The target is a poly A polymerase head domain-containing protein, possibly just one domain of it. Its binding site spans helices and loops, mixing aromatic and aliphatic side chains with charged ones.

Target sequence: MKIDLSKLNYSFKKKPVLVGGGAMEYYGLRKSGKDIDFVAHDDDVFELIKLYPHRVKDLFGDLGVCPHIFEIWRTICYFDYSYYKENAIEKDDYYIISLEKLLVMKALAMKKAKYLKDVHLITEHILSNQGLKYEEQRRLNKRILSQIENIVYIEKTD

The starting design is a 73-residue, three-helix minibinder: MTSEEIEKAKREEYGGFNAASREIASNIVAYLGANKDLGVSDEEKIEATEAIIKEAFKKHVKNPILKEYFGVN

All structures and outcomes here are computed predictions, not measurements.

If we introduce Ser3Lys+Tyr14Asp+Ile53Lys, should we expect the binder to improve? No, expect no meaningful change. Binder position 14 gives up a hydrogen bond to target Asp80 and its contact with Ser82, while Lys53 keeps target Leu108 but loses Ala107. Position 3 makes no lasting contact either way. The binder also shifts on the target, which may cushion the losses. The starting design stays.

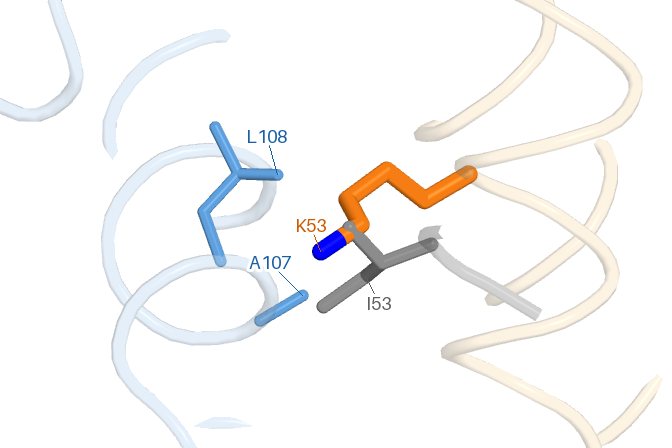
Ile53Lys, with the old side chain in gray, the new one in orange, and target Ala107 and Leu108 in blue. Dashes in these pictures mark polar contacts in a single prediction; a bond that most other predictions lack is treated as absent in the text.

Does Thr49Ile strengthen or weaken the complex? It is predicted to strengthen it. Both side chains rest against target Met110 from the binder's second helix, but isoleucine replaces a hydroxyl with hydrocarbon, probably a better match for methionine. Although binder Tyr14 loses its hydrogen bond to target Asp80, this becomes the best design so far.

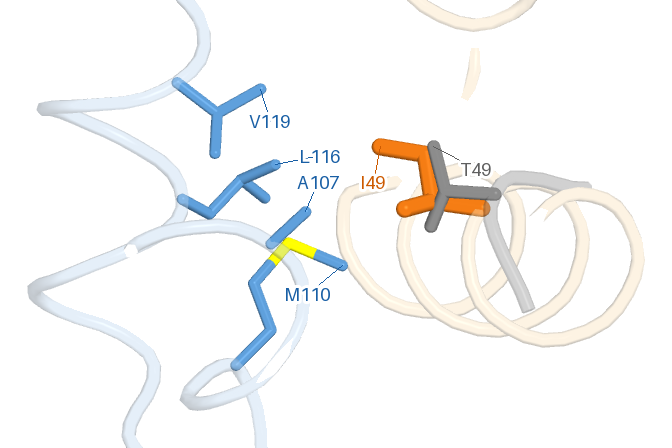
Thr49Ile with target Ala107, Met110, Leu116 and Val119.

Is Ile46Lys likely to strengthen binding? No, it is probably neutral. Binder Ile46 touches target Met110 and Leu116. Lysine keeps only Met110, and the binder's neighboring Lys45 also leaves Leu116. Lysine's long hydrocarbon stem may stand in well enough for isoleucine, but the mutation is not kept.

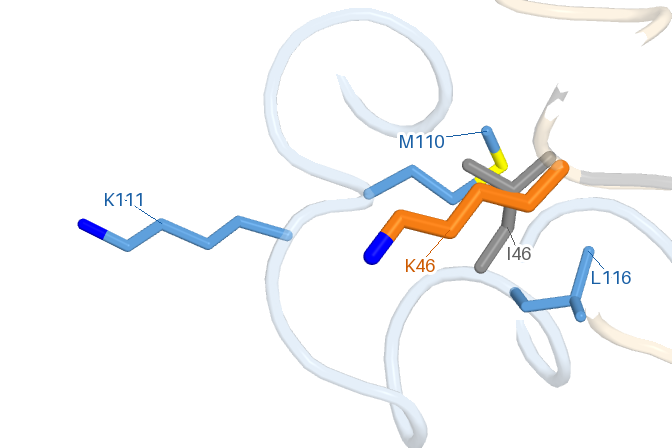
Ile46Lys with target Met110, Lys111 and Leu116.

Does Arg22Tyr+Ile28Leu+Gly33Arg bring a gain in affinity? No, predicted affinity falls. In the first helix, Tyr22 trades a glancing contact with target Glu100 for a hydrogen bond to Asn87 and packing against Lys101. Leu28 stays on target Leu103, and Arg33 lies against target Leu127 and hydrogen-bonds to Gln130. Binder Leu32 loses target His120, but the contacts mostly look richer and do not explain the decline. All three mutations are dropped.

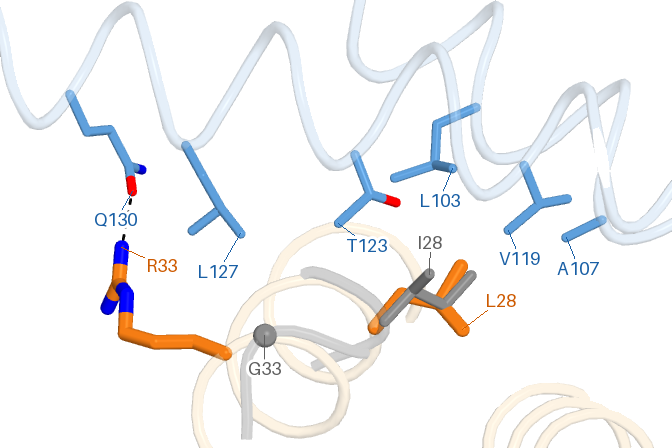
Ile28Leu and Gly33Arg with target residues including Leu103, Leu127 and Gln130.

How is Ile46Asp expected to bind relative to the best design so far? Binding is likely impaired. Like lysine, aspartate keeps target Met110 and loses Leu116, so that loss alone cannot be the reason. Its short side chain probably holds a charge too close to a nonpolar surface. A new salt bridge from binder Lys36 to target Glu124 does not make up the difference, and Ile46 stays.

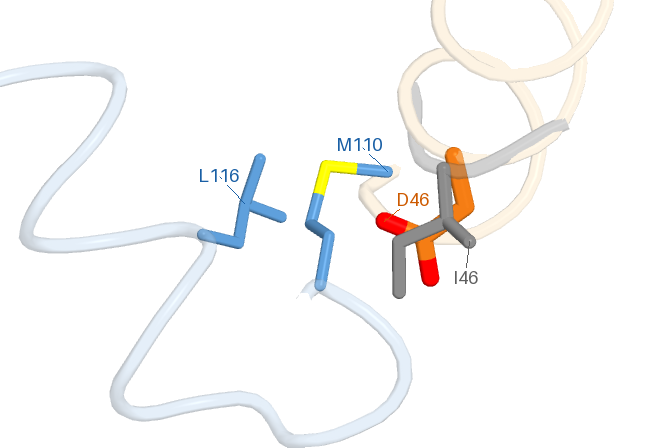
Ile46Asp with target Met110 and Leu116.

If Ile24Phe+Asp42Met+Ile49Tyr goes into the binder, is the complex more or less stable? It is predicted to be far less stable. The original residues meet target Val104, Leu116 and Met110, respectively, but the variant cannot be placed reliably on the target. Crowding by larger side chains is possible, though no single mutation can be blamed. None is kept.

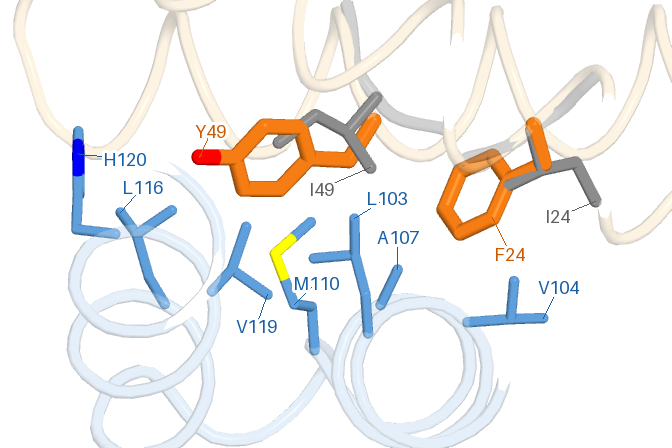
Ile49Tyr and Ile24Phe, laid onto the earlier design's pose, with target residues including Val104, Met110 and Leu116.

Should we expect Ile53Trp to improve the binder? No, expect about the same result. Tryptophan holds on to target Leu108 but loses Ala107, which binder Ile49 now reaches. The large ring seems to fit without adding anything, so Ile53 stays.

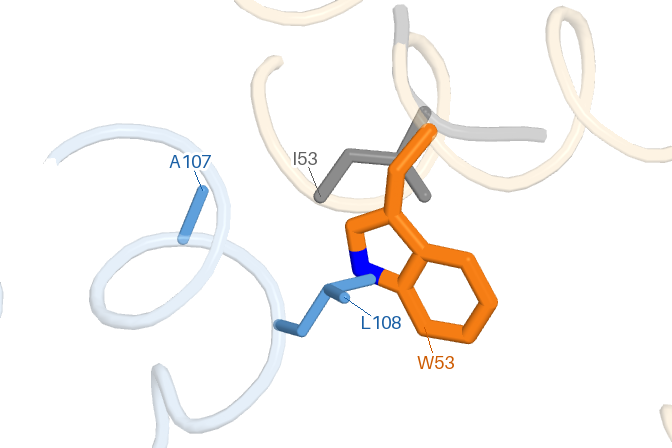
Ile53Trp with target Ala107 and Leu108.

Does Ile24Val+Ala25Met+Leu66Val strengthen or weaken the complex? It weakens the modelled complex. Val24 still meets target Val104, Met25 extends beyond target Glu100 to Leu103 and Ile126, and binder position 66 has no lasting target contact before or after. Methionine may crowd the interface, or the smaller valines may loosen packing, but the contacts do not settle it. The variant is set aside.

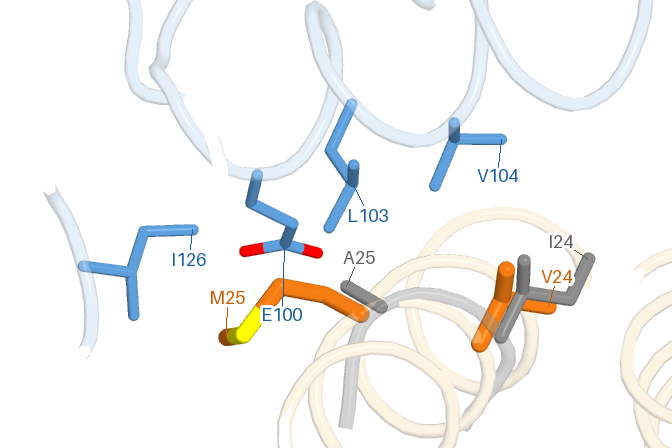
Ala25Met and Ile24Val with target Glu100, Leu103, Val104 and Ile126.

Is Ser21Met+Leu32Tyr+Ile46Glu likely to strengthen binding? No, it probably weakens it. Met21 gives up serine's hydrogen bond to target Tyr83 while reaching Phe79 and Val104, and Tyr32 adds target Val119. Glu46 sets a carboxylate against target Met110 and Leu116, and binder Lys45 loses its hold on target Leu116 and His120. The acid at 46 recalls the aspartate result, although any of the three mutations could contribute. None carries forward.

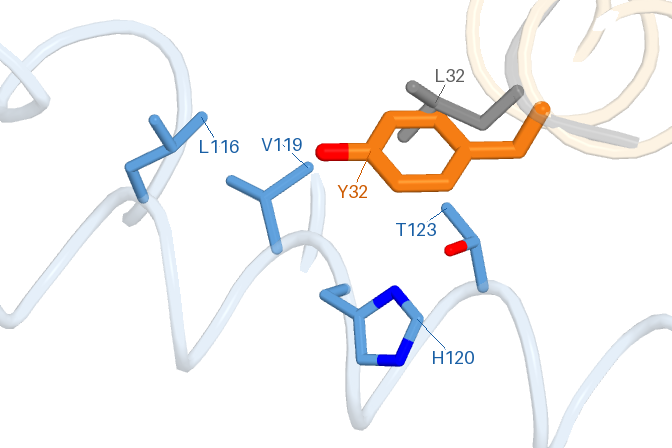
Leu32Tyr, with the old binder laid onto the new pose, beside target Leu116, Val119, His120 and Thr123.

Is Phe17Leu a gain-of-affinity mutation? Yes, predicted affinity improves. Both residues sit against target Phe79, so this first-helix contact does not need a second aromatic ring. The smaller leucine may fit more easily, though the contacts show no clear cause. Even with binder Glu7 now near the like charge of target Asp80, this becomes the best design so far.

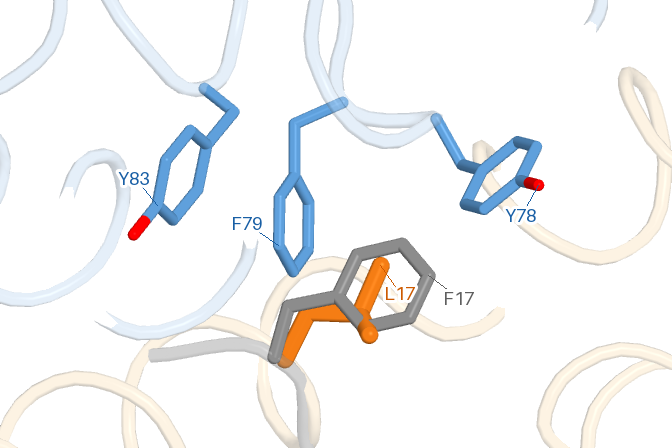
Phe17Leu with target Tyr78, Phe79 and Tyr83.

What binding should we expect from Tyr69Trp, relative to the best design so far? It is likely comparable. Either ring in the third helix leans on target Tyr78. Binder Tyr14 gains contacts with target Ser82 and Tyr83, while binder Glu7 and Phe70 stop packing against target Arg74 and Tyr78, respectively. These changes may cancel, and Tyr69 stays.

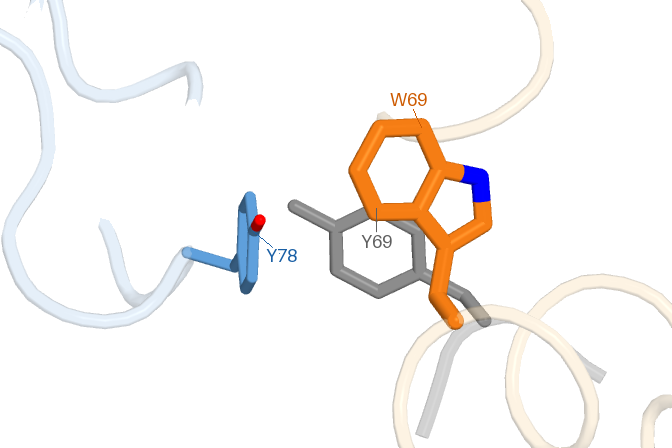
Tyr69Trp with target Tyr78.

With Phe57Tyr in the binder, is the complex more or less stable? It is predicted to be about equally stable. Phenylalanine in the second helix nestles against target Phe79 and Leu108, whereas the more polar tyrosine only grazes them. The binder shifts, and its Lys10 moves a hydrogen bond from the backbone of target Tyr78 to that of Cys77 and reaches Phe79, perhaps compensating. Phe57 stays.

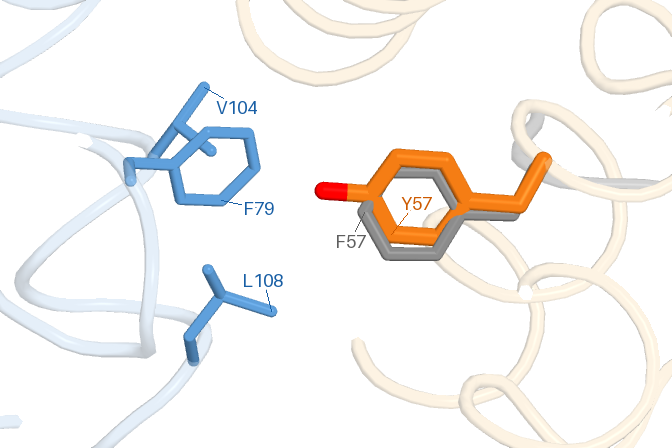
Phe57Tyr, with the old binder laid onto the new pose, beside target Phe79, Val104 and Leu108.

If we introduce Glu7Ile+Tyr14Leu+Leu32Gly, should we expect the binder to improve? Yes, improvement is expected. Ile7 forfeits a salt bridge to target Arg74 but removes a negative charge near Asp80. Leu14 settles against target Ser82 and Tyr83, where tyrosine was only brushing Ser82. Gly32 gives up leucine's packing on target His120 and Thr123. Less repulsion and a closer fit at 14 may outweigh the losses, but the effects cannot be separated. All three carry forward.

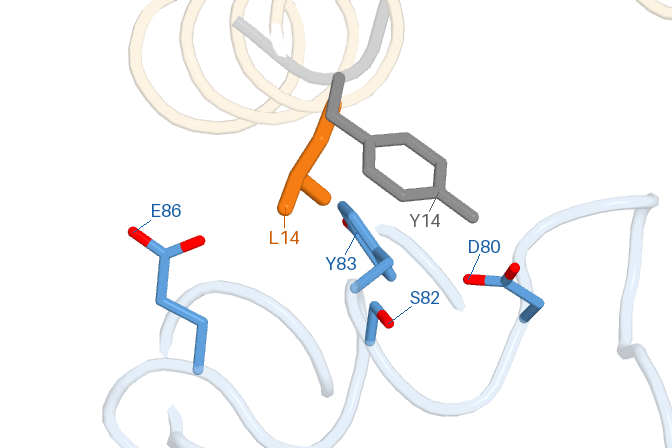
Tyr14Leu with target Asp80, Ser82, Tyr83 and Glu86.

Does Phe70Leu strengthen or weaken the complex? It is predicted to weaken it severely. Binder Phe70 reaches target Leu108 from the third helix, and with leucine there, no dependable binding arrangement emerges. The ring may support the binder's own fold as well as touching the target. Phe70 stays.

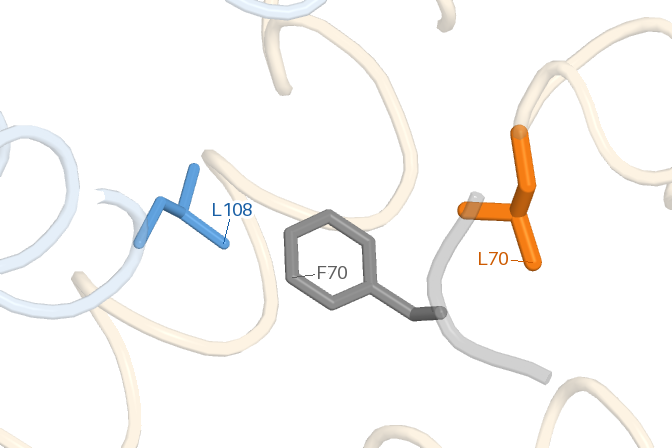
Phe70Leu, laid onto the earlier design's pose, with target Leu108.

Is Ser21Tyr+Gly32Leu+Ile49Trp likely to strengthen binding? Yes, and the predicted gain is large. Tyr21 exchanges a hydrogen bond to target Tyr83 for one to Asn87, and lays its ring against Glu100, Lys101 and Val104. The restored Leu32 meets target Glu124 and Leu127, while Trp49 spreads from target Met110 to Leu116 and Val119. Further off, binder Ser3 gains target Gly61 and Tyr78, and binder Glu4 forms a salt bridge with target Arg74. Broader packing probably helps, though the credit belongs to the set, which becomes the best design so far. Position 49 evidently can hold a large ring, so bulk there is a doubtful explanation for the earlier variant containing Tyr49.

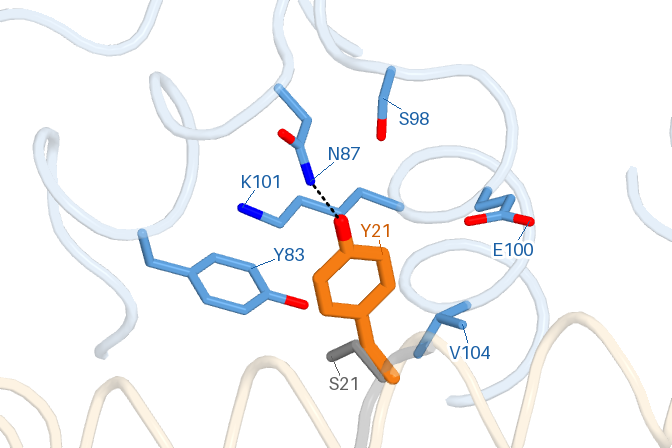
Ser21Tyr, with the old binder laid onto the new pose, beside target Tyr83, Asn87, Glu100, Lys101 and Val104.

Is Ser3Glu a gain-of-affinity mutation? No, computed affinity drops sharply. Glutamate loses serine's contacts with target Gly61 and Tyr78. Nearby, binder Glu4 loses its salt bridge, and binder Ile6 and Ile7 leave target Tyr78 and Thr75. A longer, charged side chain seems to dislodge this end of the helix. Lysine was tolerated here in the first variant, but in a design where position 3 was not engaged. Ser3 stays.

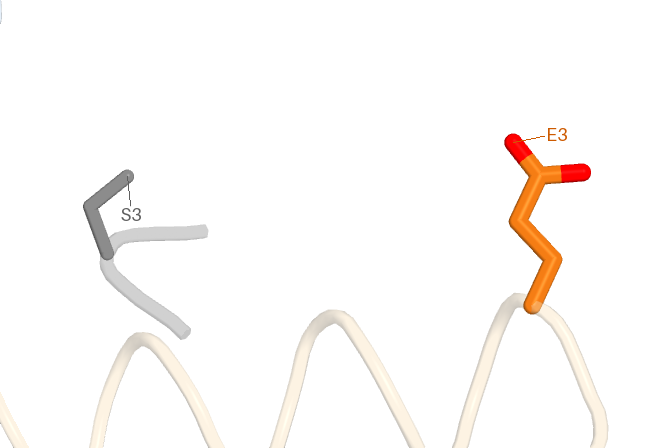
Ser3Glu, with the old binder laid onto the new pose.

How should Ala34Glu bind compared with the best design so far? Binding is likely to be greatly impaired. Binder Ala34 tucks against target Asn141 and Lys142 and makes a backbone hydrogen bond to Arg138. Glutamate keeps none of this, the binder shifts, and even its distant Ser3 and Glu4 lose their contacts. Despite the positive target residues nearby, small size appears to matter more than complementary charge. Ala34 stays.

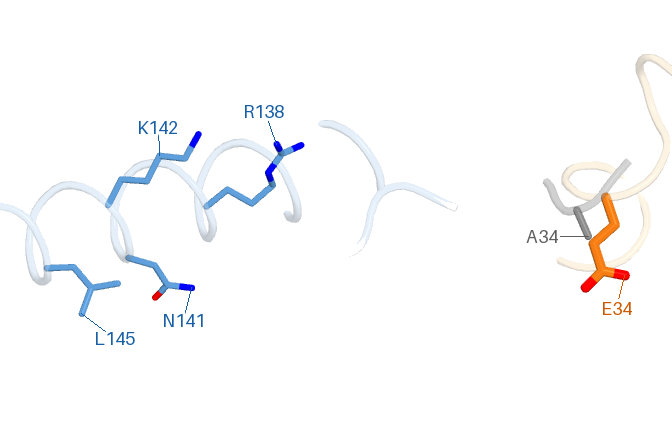
Ala34Glu with target Arg138, Asn141, Lys142 and Leu145.

The best design overall carries Glu7Ile+Tyr14Leu+Phe17Leu+Ser21Tyr+Thr49Trp. It is predicted to bind far better than the start, with a confidently modelled interface.

Its sequence is: MTSEEIIKAKREELGGLNAAYREIASNIVAYLGANKDLGVSDEEKIEAWEAIIKEAFKKHVKNPILKEYFGVN

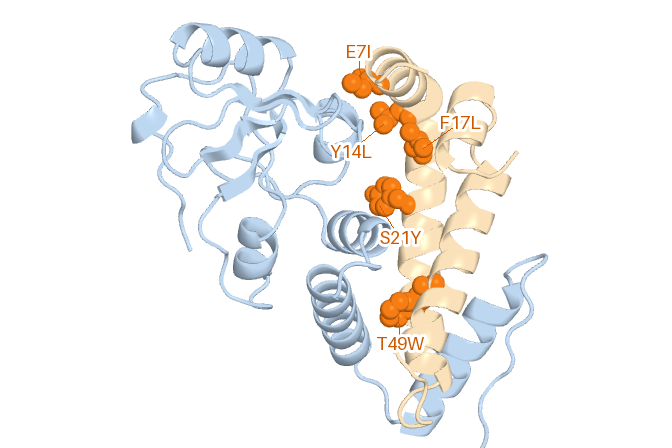
The final complex, with the target in pale blue, the binder in pale orange, and side chains that differ from the start as orange spheres.

For this target, the predictions favor nonpolar side chains sized to their sites, with polar contacts around them. On the binder's first helix, Ile7, Leu14 and Leu17 cover the target's aromatic stretch from Tyr78 to Tyr83, Tyr21 combines packing with a hydrogen bond to target Asn87, and Leu32 meets target Leu127. On the second helix, position 49 favors a hydrophobic residue against target Met110, with tryptophan also reaching Leu116 and Val119. Only Leu17 and Ile49 show a benefit as single mutations, while the other changes are supported in combination.

The predictions also favor keeping binder Ser3 and Ala34 small and retaining Phe70, whereas positions 53, 57 and 69 tolerate the replacements tried without gaining from them. They argue against acidic side chains at binder positions 3, 34 and 46, and against assuming that more contacts alone make a better design.